# Substitutions in a nanobody designed against a Burkholderiaceae anti-sigma factor

The target is a putative transmembrane anti-sigma factor from Burkholderiaceae, possibly a single domain of that protein. The site spans an acidic helical segment, neighbouring strands with both nonpolar and polar side chains, and their adjoining loops.

Target sequence: MEVGAADPKRLAAWLSARIGQPVRAPSLDEYGYALLGGRLLPGDAGPAAQLMYQRADGARVTLYMTAYDARRLAPRAMSADGRYTYFWSDRGMGYALSGRGDEQRLRELAIDACGALGGPTDAWKG

Starting nanobody (VHH) sequence: EVQLVESGGGLVQPGGSLRLSCAASGFTSDNYIMGWFRQAPGQEREFVAWIYVSDGSIYYSDSAKGRFTISRDNAKNTVYLQMNSLKPEDTGVYFCAKLDLDFSSGDGKTSWGQGTQVTVSS

A model of the two together, with the target as the first chain:
Amino acid sequence: MEVGAADPKRLAAWLSARIGQPVRAPSLDEYGYALLGGRLLPGDAGPAAQLMYQRADGARVTLYMTAYDARRLAPRAMSADGRYTYFWSDRGMGYALSGRGDEQRLRELAIDACGALGGPTDAWKG
Amino acid sequence: EVQLVESGGGLVQPGGSLRLSCAASGFTSDNYIMGWFRQAPGQEREFVAWIYVSDGSIYYSDSAKGRFTISRDNAKNTVYLQMNSLKPEDTGVYFCAKLDLDFSSGDGKTSWGQGTQVTVSS
Repeated sequence: MEVGAADPKRLAAWLSARIGQPVRAPSLDEYGYALLGGRLLPGDAGPAAQLMYQRADGARVTLYMTAYDARRLAPRAMSADGRYTYFWSDRGMGYALSGRGDEQRLRELAIDACGALGGPTDAWKG
Repeated sequence: EVQLVESGGGLVQPGGSLRLSCAASGFTSDNYIMGWFRQAPGQEREFVAWIYVSDGSIYYSDSAKGRFTISRDNAKNTVYLQMNSLKPEDTGVYFCAKLDLDFSSGDGKTSWGQGTQVTVSS
């Protein structure tokens, strides 16, 4: 189930209604990634949102968002098969930003997305 | 077939200015980004600036902020990049790009121009 990014405010409202929590689509444009759209995915705690971003050379990054009622998750990273994923949580939402390519660039994208979503960027230290 | 035609590159001294233009044609969609990327020898293309044609939203890279201005002629599908206070590190090939945002086609397809050389040296 997919919705395009022609109207990012409408996309965010559509996702928020289905997830049951406020969802925002952070801008990654300053890093050269444009929001293409979003979709709903099944998740353990109910539906999750996946936002898809694309750089002009075709590289993609996804931001996964879901309701998350457990304790705050400090930022974590994992990698598999050349794909890096950064996880964090804040105020009842869990997030994961994932993509292929340069780990350091992807970590910077994750920190910026966290800040744009109103999260604690200081938690990314060390 | 999408056509992107750049012009305005050249050789300038440090501190100088150039204005690049890119005329776009050969498409019917109205939901896309147009903008500029640059590539120095031996490096990847890097984002400089782009504009969303649907609502006019503009974004710059950190290296372009404060020195470069992107604008669009609403009637002609033409974008411009005004480059001021040019430095030797701005040297490279500047490419116009059009990124299609029609999600239903499944892929943010990118069309590229041929590039225009900008050289900043004394």

All structures and binding outcomes described here are computed rather than measured. Residues are numbered sequentially along each chain, not by an antibody scheme.

In the starting model, the binder's CDR2 loop and nearby framework face target residues D29 to A34, while CDR3 reaches the target around L36, Q54 and R60. Each variant is compared with the parent sequence, meaning the best design up to that point.

(1) Y52->R is predicted to diminish binding greatly. In the parent sequence, Y52 of CDR2 lies against target D29 and hydrogen-bonds to it. Arginine could in principle pair with that aspartate, yet the variant has no reliably modelled pose. The shape and reach of tyrosine may matter more here than an opposite charge.

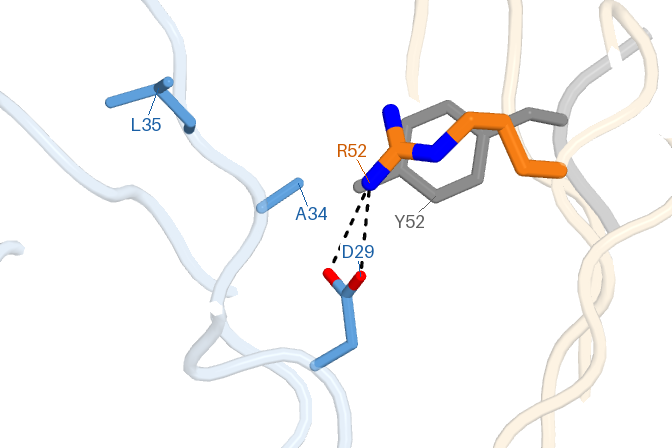
Close-up of Y52->R, with the old side chain in gray, the new one in orange, and target D29, A34 and L35 in blue. Dashes in these pictures mark polar contacts in a single prediction; the discussion ignores those that don't recur across predictions.

(2) The T110->F variant is a far poorer predicted binder. T110 in CDR3 rests on target A56 and forms a hydrogen bond to its backbone. Phenylalanine lacks the hydroxyl and needs much more room, either of which could explain why no convincing complex is obtained.

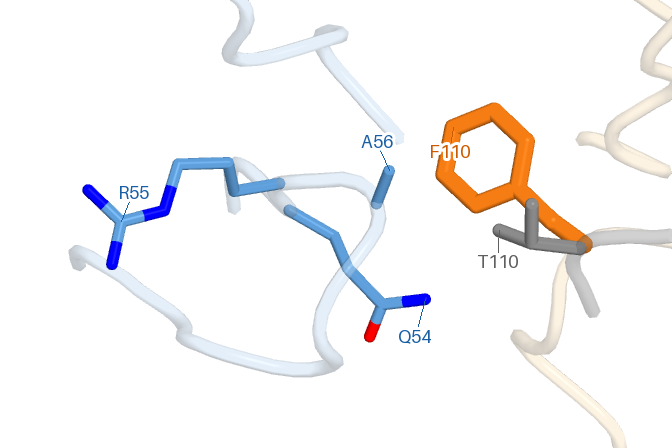
T110->F beside target Q54, R55 and A56.

(3) D107->R is predicted to boost binding and enters the parent sequence. The CDR3 aspartate forms a salt bridge with target R60, whereas the new arginine packs against R60, bringing like charges together. Arginines can stack through their flat guanidinium groups, but the contacts do not establish why this should outweigh a salt bridge.

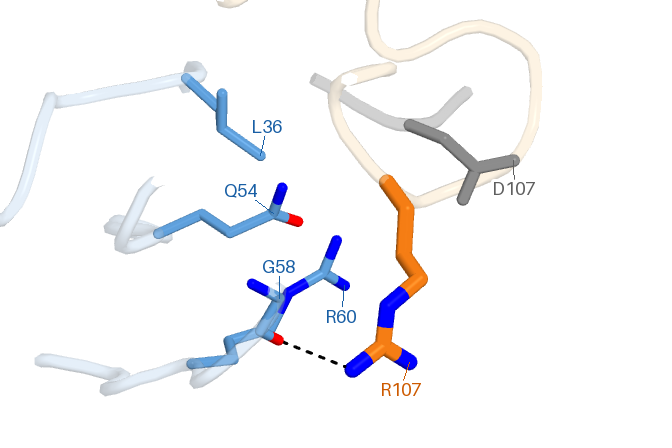
D107->R with target L36, Q54, G58 and R60.

(4) With F103->K, the nanobody is expected to be a much weaker binder. F103 in CDR3 covers a largely nonpolar surface formed by target E2, V3, G4, L36 and G37. The lysine variant cannot be placed with confidence, perhaps because a flexible, positively charged side chain suits this patch poorly.

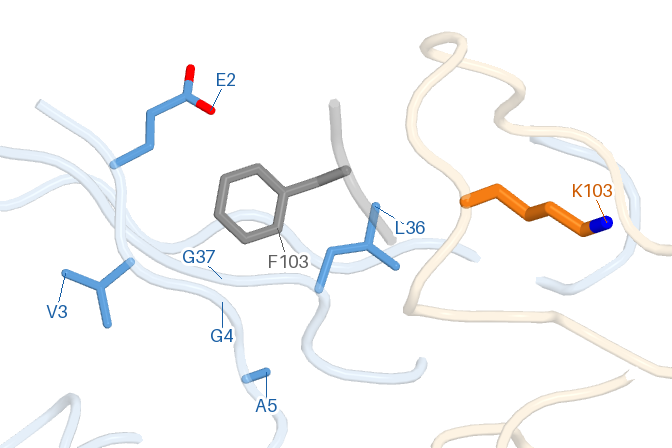
F103->K laid onto the earlier design's pose, with target E2, V3, G4, L36 and G37.

(5) F103->E leaves predicted binding about the same, and the parent sequence keeps phenylalanine. Glutamate gives up the ring's packing around target L36 and makes no lasting contact of its own. Loss of the ring alone therefore seems insufficient to explain the lysine result, and the contacts leave open why glutamate is tolerated.

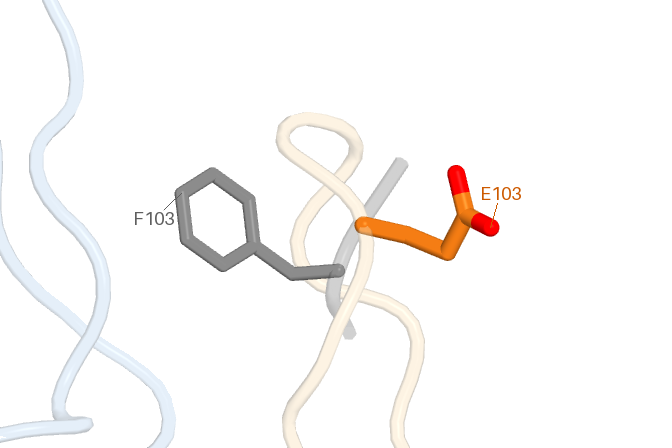
F103->E, with the old binder laid onto the new pose and no target residue near enough to draw.

(6) Y52->R, now in the parent sequence carrying R107, again gives a far poorer predicted binder. The tyrosine that bonds to and packs against target D29 is removed, and no dependable pose remains. The substitution in CDR3 evidently does not compensate for this loss in CDR2.

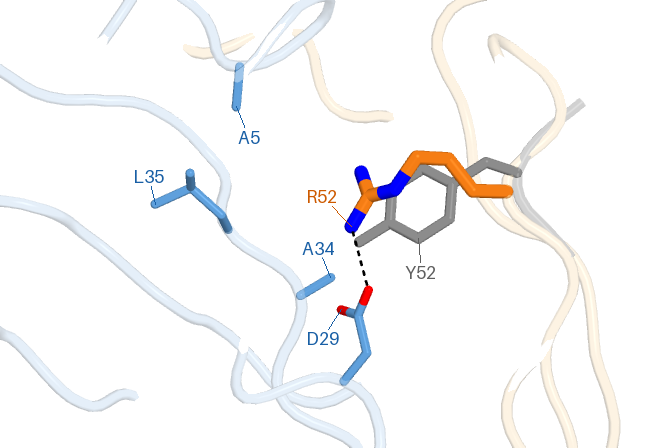
Y52->R with target A5, D29, A34 and L35.

(7) The substitution D102->Y is predicted to diminish binding sharply. D102 in CDR3 has no persistent contact with the target, so lost contacts cannot account for the variant's uncertain placement. An effect on the shape of the loop is one possibility.

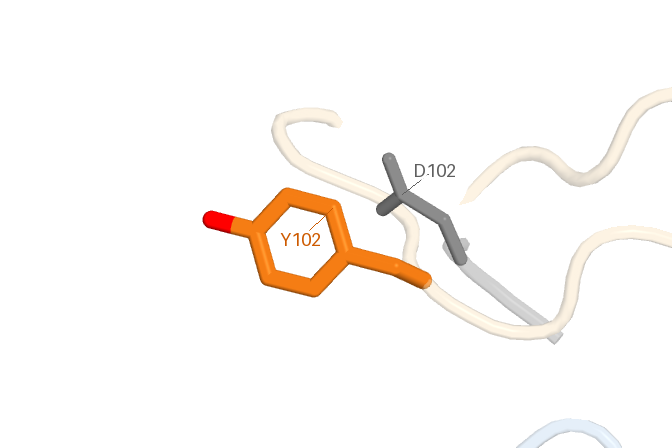
D102->Y laid onto the earlier design's pose, with no target residue within drawing range.

(8) The Y59->R variant is expected to be a much weaker binder. Y59 in CDR2 packs against target D29, as does binder Y52, and with arginine in its place the complex is no longer well defined. This suggests that the area around the aspartate is better served by aromatic packing than by added positive charge.

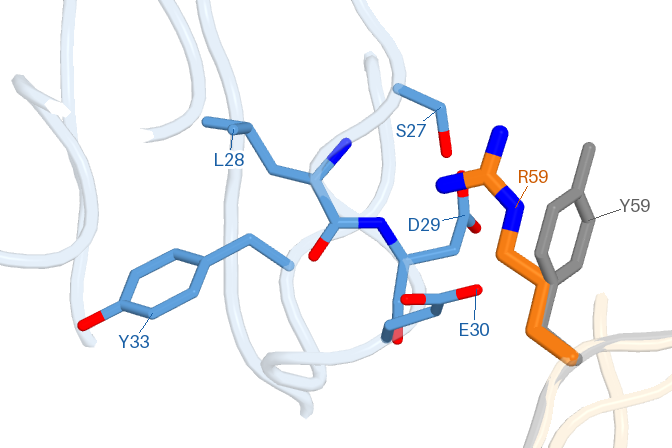
Y59->R laid onto the earlier design's pose, near target S27, L28, D29, E30 and Y33.

(9) Y52->P yields a far poorer predicted binder, with no trustworthy pose. Proline can reproduce neither the hydrogen bond nor the ring contact with target D29, and it may also distort the CDR2 backbone. Since arginine and proline fare alike, loss of the tyrosine is the simplest shared explanation.

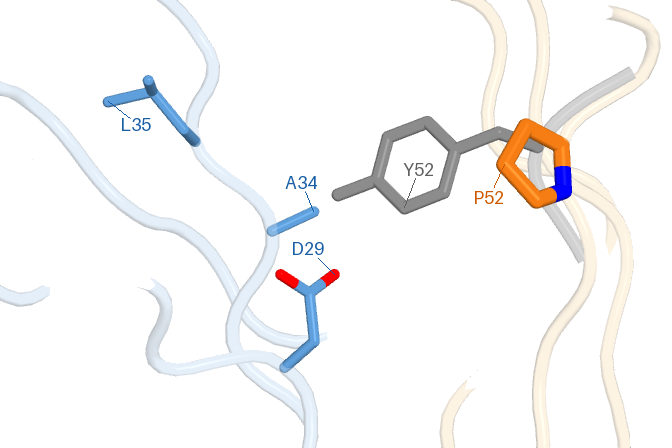
Y52->P laid onto the earlier design's pose, with target D29, A34 and L35.

(10) The I33->V variant is a better predicted binder and becomes the parent sequence. Both side chains at this CDR1 position only graze target A34. Elsewhere, binder L99 now packs against target Q54, and binder K65 regains the packing on target E30 seen in the starting model. The smaller valine may let the surfaces settle together, an indirect effect.

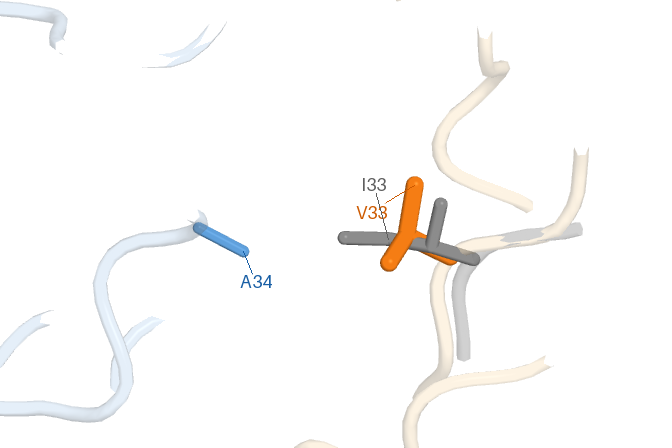
I33->V next to target A34.

(11) V53->W makes essentially no difference to predicted binding and is not carried forward. Neither valine nor tryptophan at this CDR2 position holds a contact with the target. Although it adjoins binder Y52, the position appears to accept extra bulk without using it.

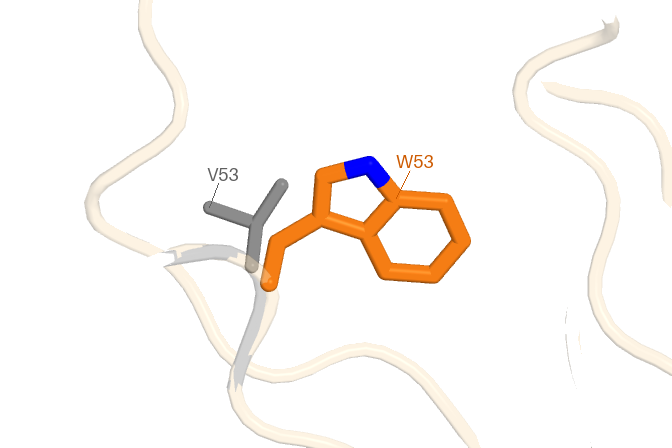
V53->W, with no target residue close enough to show.

(12) Together, Y32->F/I58->A/F103->Y are predicted to boost binding, and all three pass into the parent sequence. Binder positions 32 in CDR1 and 58 in CDR2 make no sustained target contact before or after. F103 by this stage packs only against target E2, while Y103 lies against target E2, L36, G37 and M52. That broader packing is a plausible contributor, but no variant separates the three substitutions.

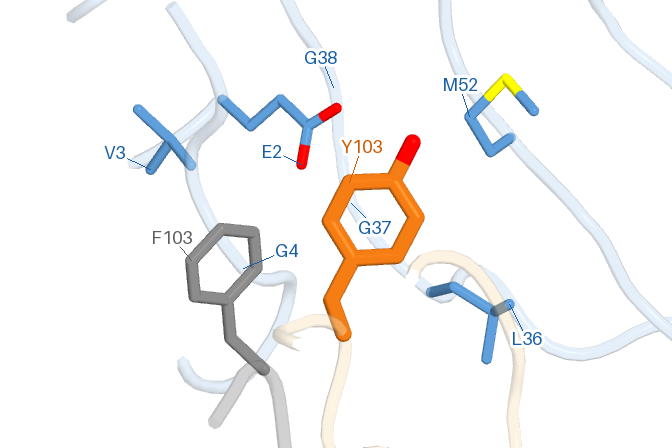
F103->Y among target E2, L36, G37, M52 and their neighbours.

(13) A nanobody carrying D100->F is expected to be a far weaker binder. D100 in CDR3 only brushes target L36, and the phenylalanine variant has no reliable placement. So marginal a contact does not explain the result, although a large nonpolar group might disturb the loop.

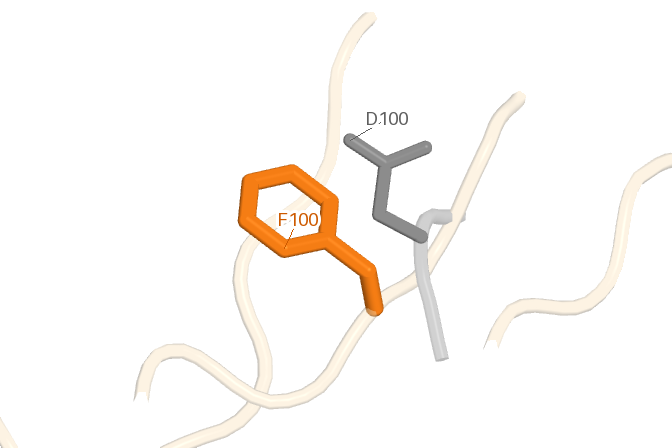
D100->F, with no target residue near enough to be drawn.

(14) V33->I/Y52->R/A58->T is predicted to diminish binding severely, leaving no well-supported pose. In the parent sequence, V33 and A58 do not consistently touch the target, whereas Y52 still packs and hydrogen-bonds with target D29. The earlier results for Y52->R alone make it the likeliest cause, though reversing I33->V may add to the loss and A58->T is untested by itself.

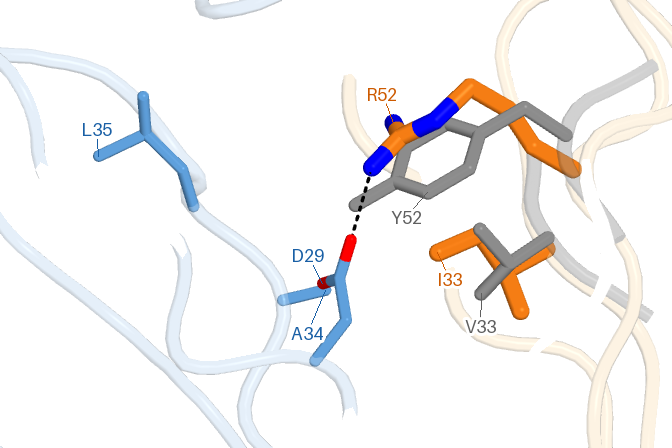
Y52->R and V33->I with target D29, A34 and L35.

(15) The combination Y59->R/L99->W/G108->Y gives a much poorer predicted binder. In the parent sequence, Y59 rests against target D29, while in CDR3 L99 packs against target Q54 and the G108 backbone hydrogen-bonds to it. The variant cannot be positioned confidently. Larger rings might crowd target Q54, but Y59->R already carries a large penalty alone, so their share is unknown.

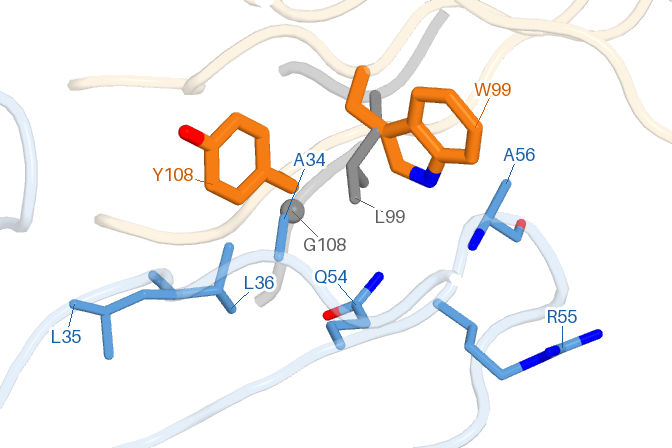
G108->Y and L99->W laid onto the earlier design's pose, with target A34 to L36 and Q54 to A56.

The best design overall is variant 12, which differs from the start by Y32->F/I33->V/I58->A/F103->Y/D107->R. It is expected to be a much stronger binder than the starting nanobody, and its interface is modelled with moderate confidence.

Final sequence: EVQLVESGGGLVQPGGSLRLSCAASGFTSDNFVMGWFRQAPGQEREFVAWIYVSDGSAYYSDSAKGRFTISRDNAKNTVYLQMNSLKPEDTGVYFCAKLDLDYSSGRGKTSWGQGTQVTVSS

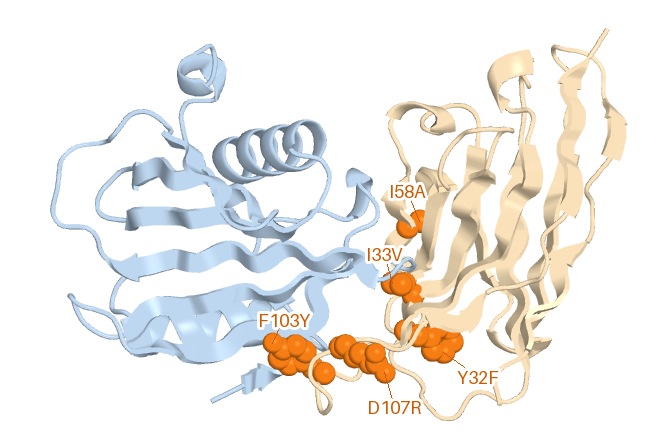
The whole final complex, with the target in pale blue, the binder in pale orange, and side chains that differ from the start as orange spheres.

Against this target, the predictions favor aromatic CDR2 residues around target D29. Binder W50 and Y52 hydrogen-bond to it, Y52 and Y59 pack against it, and W50 also covers target G32 to A34. The binder's framework extends this surface, with F47 against target E30 to G32 and K65 in a salt bridge with target E30. The roles of W50 and the framework rest on modelled contacts alone, since they are never varied.

In CDR3, the favored design places Y103 over target L36, G37 and M52, although the glutamate variant suggests that a ring is not essential there. Binder L99 packs against target Q54, and small residues supply hydrogen bonds: G106 to target R60, G108 to target Q54, and T110 to target A56, which framework F37 and W112 also touch. The predictions prefer valine to isoleucine at binder position 33 and arginine to aspartate at 107, though neither holds a steady contact in the final model.

The predictions disfavor arginine or proline at binder position 52, arginine at 59, lysine at 103, and the aromatic replacements tried at D100, D102 and T110. Overall, they favor keeping the tyrosines and the compact polar contacts over adding positive charge opposite the target's acidic residues.